Substitutions in an antibody Fv against HypA

The target was the hydrogenase maturation nickel metallochaperone HypA from Actinomycetota, possibly a single domain of it: MGEITTFRCTDCGYESAAIRWGVSVTDPRRRFLPAQCLSCKEYVEVDLTGADLLVDDFFCPTCGAQVFFVERADAYACPKCGGTHVGPHQGPAYW

The starting antibody Fv was: VH: QVQLVQSGAEVKKPGASVKVSCKGSGYTFTFSKIHWVRQAPGQRLEWIGEIDPEDGEAKYNQKFKGRVTLTVDISASTAYMELSSLRSEDTAVYYCARSKRYRRYRLFKIWGQGTLVTVSS VL: DVVMTQSPLSLPVTPGEPASISCRSSQSLVDPNGLIFLNWYLQKPGQSPQLLIYGASNRASGVPDRFSGSGSGTDFTLKISRVEAEDVGVYYCMQYLQSPLTFGQGTKVEIK

Structure prediction before any mutation:
Amino acid sequence: MGEITTFRCTDCGYESAAIRWGVSVTDPRRRFLPAQCLSCKEYVEVDLTGADLLVDDFFCPTCGAQVFFVERADAYACPKCGGTHVGPHQGPAYW
Amino acid sequence: QVQLVQSGAEVKKPGASVKVSCKGSGYTFTFSKIHWVRQAPGQRLEWIGEIDPEDGEAKYNQKFKGRVTLTVDISASTAYMELSSLRSEDTAVYYCARSKRYRRYRLFKIWGQGTLVTVSS
Amino acid sequence: DVVMTQSPLSLPVTPGEPASISCRSSQSLVDPNGLIFLNWYLQKPGQSPQLLIYGASNRASGVPDRFSGSGSGTDFTLKISRVEAEDVGVYYCMQYLQSPLTFGQGTKVEIK
Repeated sequence: MGEITTFRCTDCGYESAAIRWGVSVTDPRRRFLPAQCLSCKEYVEVDLTGADLLVDDFFCPTCGAQVFFVERADAYACPKCGGTHVGPHQGPAYW
Repeated sequence: QVQLVQSGAEVKKPGASVKVSCKGSGYTFTFSKIHWVRQAPGQRLEWIGEIDPEDGEAKYNQKFKGRVTLTVDISASTAYMELSSLRSEDTAVYYCARSKRYRRYRLFKIWGQGTLVTVSS
Repeated sequence: DVVMTQSPLSLPVTPGEPASISCRSSQSLVDPNGLIFLNWYLQKPGQSPQLLIYGASNRASGVPDRFSGSGSGTDFTLKISRVEAEDVGVYYCMQYLQSPLTFGQGTKVEIK
């Protein structure tokens, strides 16, 4: 089930844009995962429709740099303050 | 097409060294780690180590530390494994395999074709 | 080192029949967040290993749905719902929670 999530830093209050996470309710071929850009450090959504997570390279949709995918239980650097207390906050909507 | 292509078979005497190459193509070389895994005849797969091409940092199975050196040449998109002080029990097929540069991910979807190293007197 | 133990070591099968392979680890392969660090590979005769299952239960892209993985903690199972001739080879489990990465002994699946 596809959810909509924001990433929030508990140190400084940074909040990402809304990110689609999971498989579309209406089309199981459509899949998005959250990632962090290696250059701008923003949390972004990456479209995996038709892609292979273990084979393909993925790039930040904003700046074009490489990204790495994040896990729900991990903490990553905040693009605003540099802290490591960023985590997902699932919203009520689905997609 | 993402692939790893390894150097050809080697025949060595005990006490010599061997250096096996693994050339990556079809992807950004620094976006993935290269692992080395060997398989002696009739034996299980054995992990040798890994190298991150981004910073050149390697981690080794302690069984091989002191005899194995992992390196990369980013400009050539090539990883190397050098094994020294060869013994007959080092006779094996040596594989390189790629994993994404994600924390703790060691998922080997892409493998080289293997390089037979034979150590005999 | 985490010791990986497979059972059986040899598995002759009739095409169309199910098959089941067990893998046990000397330590739990589950981290504090509930993630499972166990993969299954198939090495067909004369070929490099190929990834079948990762994270105990997730099929890699291109792997037929007759392959399924299950288990947690220290006990894991790979199942083939209906063995085909192309499924022959040696199956390995691998743990990747701790360094060094370690493989099971392998289970040789062959047509009888």

The site combined target loops around D52 to F59 and E71 to D74 with a short strand, V67 to F69, just after Q66. It mixed acidic side chains with hydrophobic ones such as L54, V55 and F69, and the antibody met it mainly through CDR-H1 and CDR-H3. Heavy and light chain residues carry the prefixes H: and L:, target residues carry none, and numbering is sequential along each chain. All structures and binding effects here came from computation, not measurement.

Mutant 1. Owing to H:F31E, the modelled complex weakened greatly. In the starting design, this CDR-H1 phenylalanine rested against D57 and Q66; with glutamate, no reliable binding pose emerged. Losing the ring and placing a negative charge beside D57 may both have contributed.

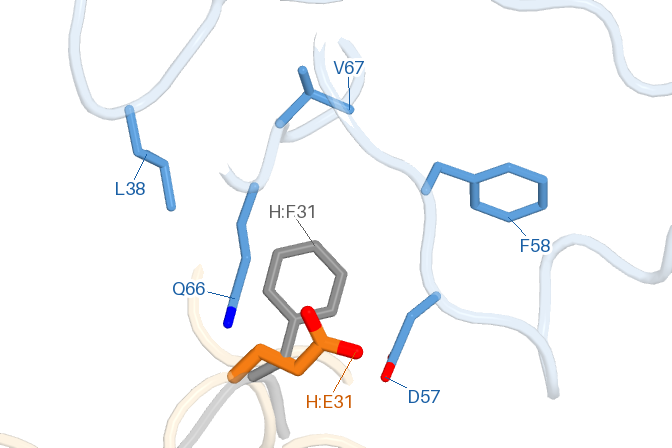
H:F31E is laid onto the earlier pose near D57 and Q66, with the old side chain gray, the new one orange and target residues blue. Only one of the repeated predictions is pictured each time, with dashes for its possible hydrogen bonds; the text follows the consensus of the predictions, so the two can differ.

Mutant 2. For H:T28Y, the predicted binding verdict was strongly unfavorable. H:T28 in CDR-H1 had hydrogen-bonded to D57 through both backbone and side chain, whereas the mutant could not be placed with confidence. Tyrosine also has a hydroxyl, but probably held it too far from the backbone to replace that of threonine.

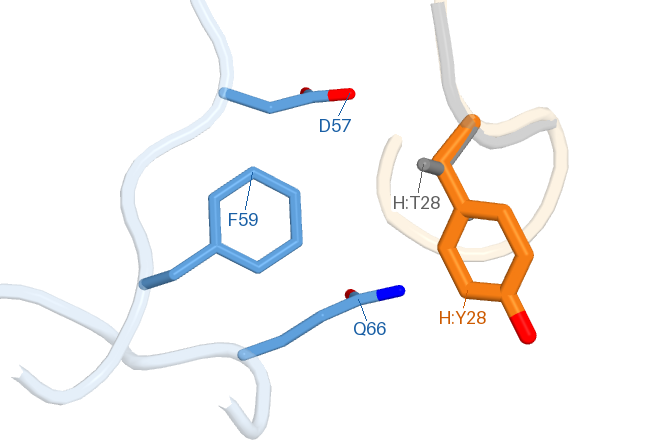
H:T28Y is laid onto the earlier pose beside D57, F59 and Q66.

Mutant 3. Predicted affinity with H:F31T was compromised. The ring's packing against D57 and Q66 gave way to an uncertain pose. Threonine is short and branches close to the backbone, so it may have lacked the reach to make replacement contacts.

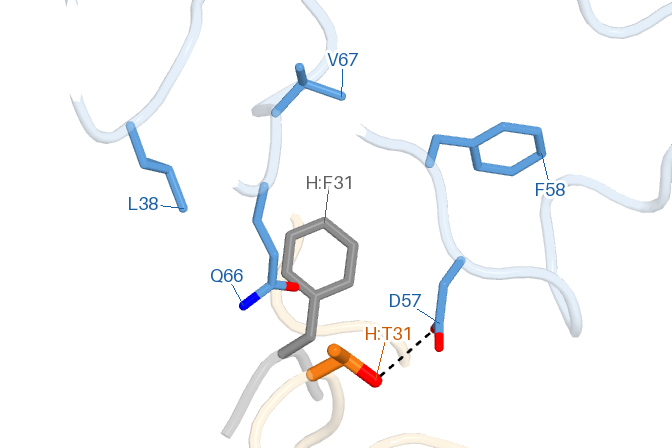
H:F31T is shown with D57, F58 and Q66.

Mutant 4. Engineered into the running best, H:Y105K roughly preserved modelled binding. The CDR-H3 tyrosine had only grazed E71, and lysine formed a salt bridge with it. Exposed charge pairs often gain little over their interactions with water, which could explain the result. The substitution was not kept.

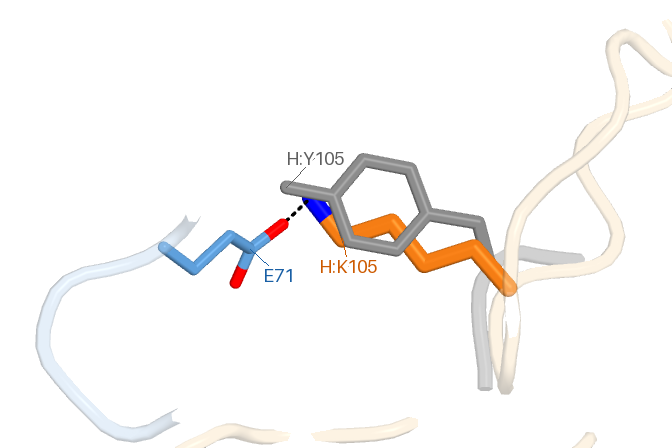
H:Y105K is shown beside E71.

Mutant 5. In short, H:F31Y was expected to bind worse. Tyrosine retained the ring that had lain against D57 and Q66, yet gave no dependable pose. Aromatic character alone was apparently insufficient, and the added hydroxyl may have been hard to accommodate.

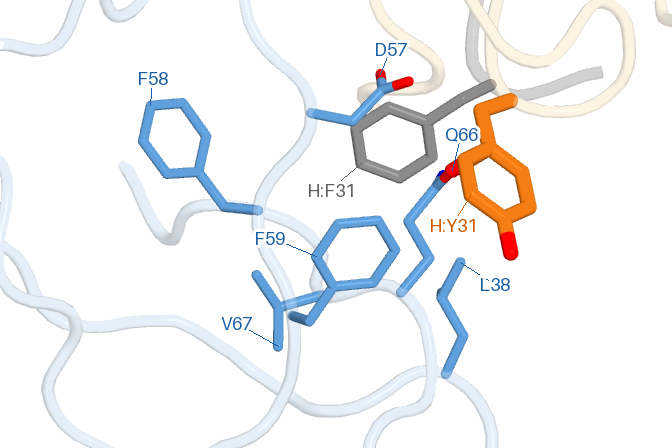
H:F31Y is shown with D57, F59 and Q66.

Mutant 6. With H:Y27K, the computed complex became much weaker. This CDR-H1 tyrosine had made only marginal contact with D57, so direct contacts did not explain why the mutant lacked a clear pose. The ring may have supported the shape of the loop carrying H:T28.

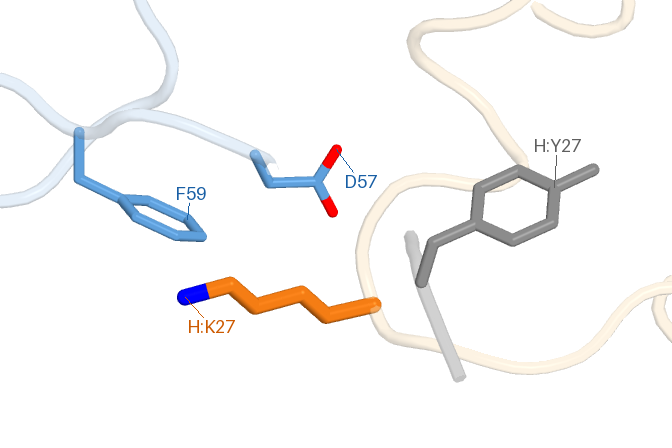
H:Y27K is overlaid on the earlier pose near D57 and F59.

Mutant 7. The modelled verdict on H:R98G was strongly unfavorable. At the base of CDR-H3, arginine had hydrogen-bonded to the backbone of L54 and V55 and packed against V55. Glycine has no side chain to do either and may also have loosened the loop. No convincing pose remained.

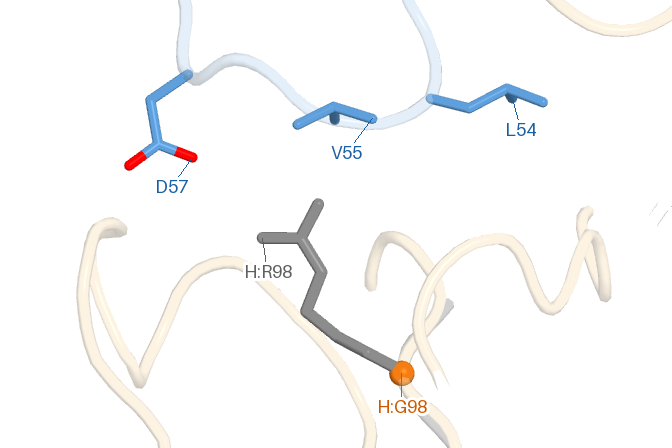
H:R98G is overlaid on the earlier pose with L54, V55 and D57.

Mutant 8. Computed affinity with H:Y105M was essentially unaltered. A glancing contact with E71 was exchanged for an equally light one with L54. Together with the lysine result, this suggested that the side chain contributed little here. The starting design remained the running best.

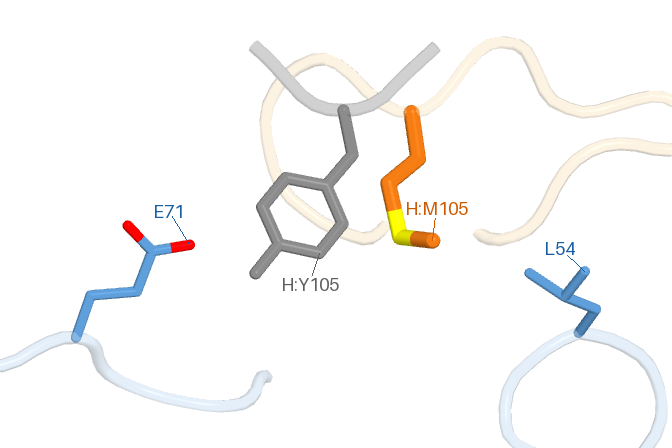
H:Y105M is shown with L54 and E71.

Mutant 9. Introduced into the running best, H:R101W left predicted binding about the same. The CDR-H3 arginine had brushed L38, and tryptophan found no lasting contact. Elsewhere, H:R98 gained a salt bridge with D57 and H:R103 gained one with E71, while hydrogen bonds from H:T28 to D57 and from H:R98 to the L54 backbone disappeared. These changes may have cancelled out, and the substitution was set aside.

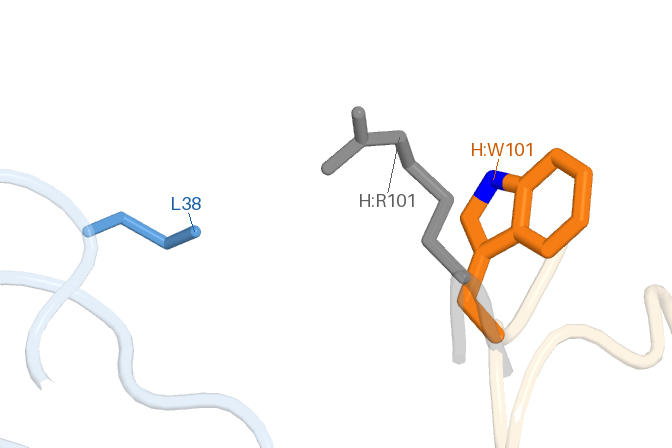
H:R101W is shown near L38.

Mutant 10. The short version for H:F31N was better predicted binding. Where phenylalanine had simply packed, asparagine lay against D57 and F59 and hydrogen-bonded to Q66 and the F58 backbone. Nearby, H:T28 gained packing with F59 and H:T30 a hydrogen bond to Q66, while the backbones of H:R101 and F69 formed another. A compact, neutral amide both donates and accepts hydrogen bonds, and it seemed to offer a geometry that glutamate, threonine and tyrosine could not. This mutant became the running best.

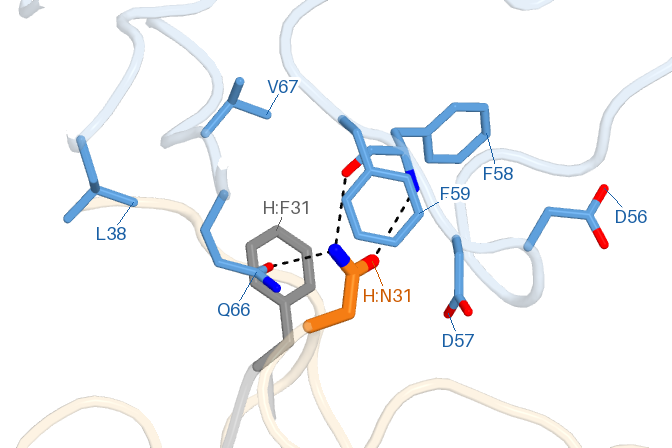
H:F31N is shown among D57, F58, F59 and Q66.

Mutant 11. Owing to L:D31G, the predicted complex weakened sharply. The CDR-L1 aspartate had scarcely reached A73, yet the mutant had no trustworthy pose. So slight a contact did not account for the loss; glycine may instead have made the loop too flexible.

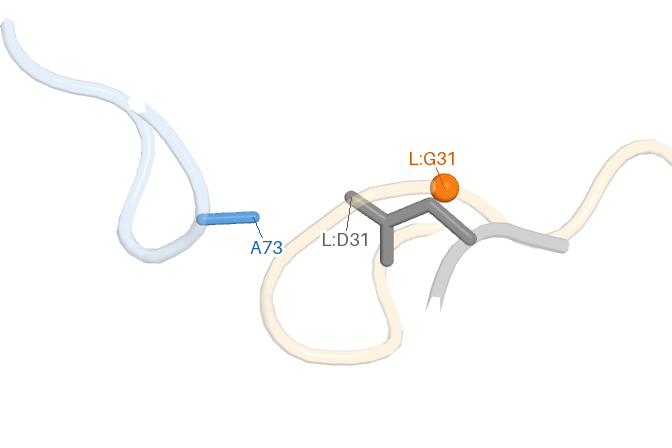
L:D31G is laid onto the earlier pose near A73.

Mutant 12. For H:R104M, the computed binding verdict was highly unfavorable. This CDR-H3 position traded a salt bridge with D74 for packing against E71. H:Y102 gained contacts with V67 and F68, but the hydrogen bonds from H:N31 to the F58 backbone and between H:R101 and F69 were lost. A positive charge probably suited this acidic loop better and helped seat the rest of the interface.

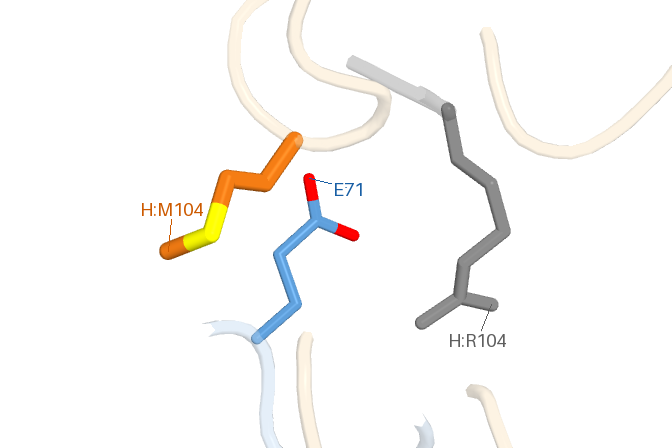
H:R104M is shown near E71, with the old binder laid onto the new pose.

Mutant 13. Predicted affinity with H:F29I was improved. Neither residue at this CDR-H1 position touched the target consistently, so the effect was presumably indirect, perhaps through packing beneath the loop. H:E54 gained contact with L38, H:K100 met L53, and H:R104 formed a salt bridge with E71. In exchange, H:T28 left F59 and H:K100 lost its salt bridge with D57. The substitution joined H:F31N in the running best.

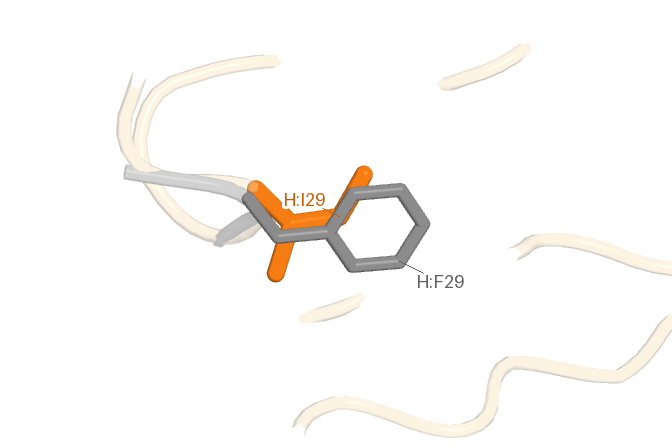
H:F29I is shown with no target residue close enough to draw.

Mutant 14. Engineered into the running best, H:Y102F tightened modelled binding. The CDR-H3 tyrosine had packed against F69 and E71; phenylalanine kept F69 and reached L53, which H:K100 no longer touched. Removing the hydroxyl plausibly let the ring settle between hydrophobic neighbors. This substitution was also carried forward.

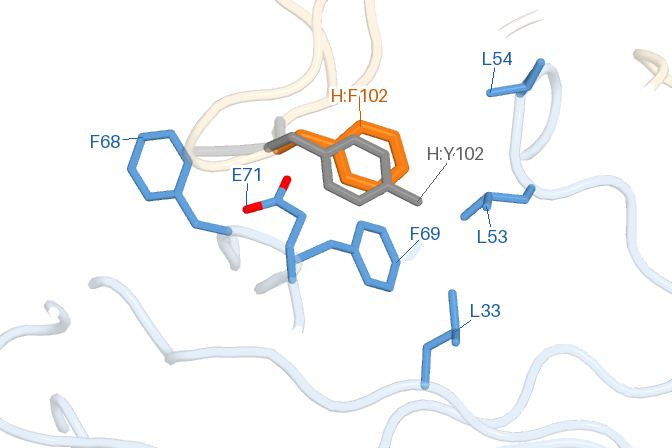
H:Y102F is shown with L53, L54, F68, F69 and E71.

Mutant 15. In brief, H:R101N was expected to bind far worse. By now, arginine lay against F68 and shared a backbone hydrogen bond with F69, whereas asparagine held no stable contact. The pose shifted, and although H:N31 gained contacts, H:T28 lost its hydrogen bonds to D57 and H:T30 its bond to Q66. Tryptophan may have been tolerated earlier because it was large, or because the position was not yet engaged.

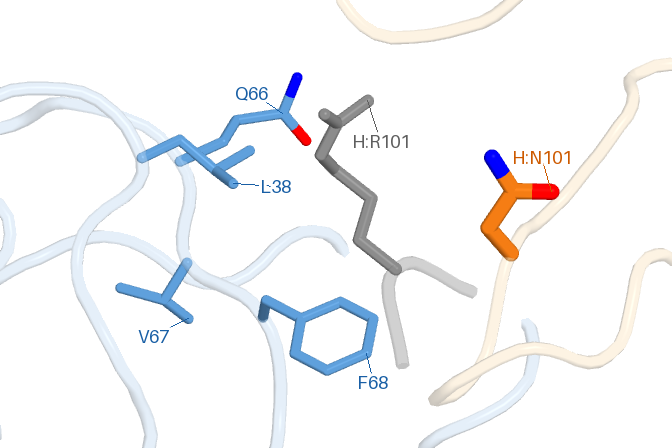
H:R101N is shown with L38, Q66, V67 and F68.

The best design overall combined H:F29I, H:F31N and H:Y102F, had a confidently modelled interface, and was predicted to bind far better than the start: VH: QVQLVQSGAEVKKPGASVKVSCKGSGYTITNSKIHWVRQAPGQRLEWIGEIDPEDGEAKYNQKFKGRVTLTVDISASTAYMELSSLRSEDTAVYYCARSKRFRRYRLFKIWGQGTLVTVSS VL: DVVMTQSPLSLPVTPGEPASISCRSSQSLVDPNGLIFLNWYLQKPGQSPQLLIYGASNRASGVPDRFSGSGSGTDFTLKISRVEAEDVGVYYCMQYLQSPLTFGQGTKVEIK

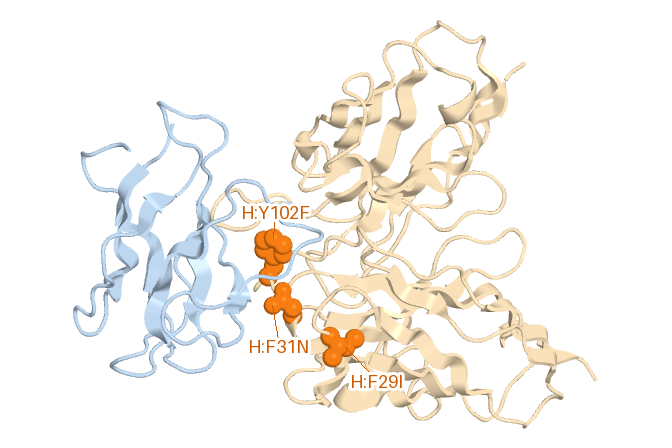
The whole final complex is shown with the target pale blue, the binder pale orange and the side chains that differ from the start as orange spheres.

Against this target, the predictions favored compact hydrogen-bonding side chains facing D57, Q66 and the F58 backbone, namely threonine at H:28 and asparagine at H:31, with isoleucine at H:29 apparently helping indirectly. In CDR-H3, they favored arginine at H:98 for the backbone of L54 and V55, arginine at H:101 along F68, and phenylalanine at H:102 against L53 and F69. Arginine was also preferred at H:104 near the acidic loop, although its salt bridges were absent from the final model. H:K100 and H:R103 contributed further contacts but were never varied, while H:105 tolerated both replacements tried.

The predictions argued against glutamate, threonine or tyrosine at H:31, a bulky ring at H:28, and shorter, uncharged replacements for the engaged arginines. They also favored retaining H:Y27 and L:D31, which mattered far more than their faint contacts with the target suggested.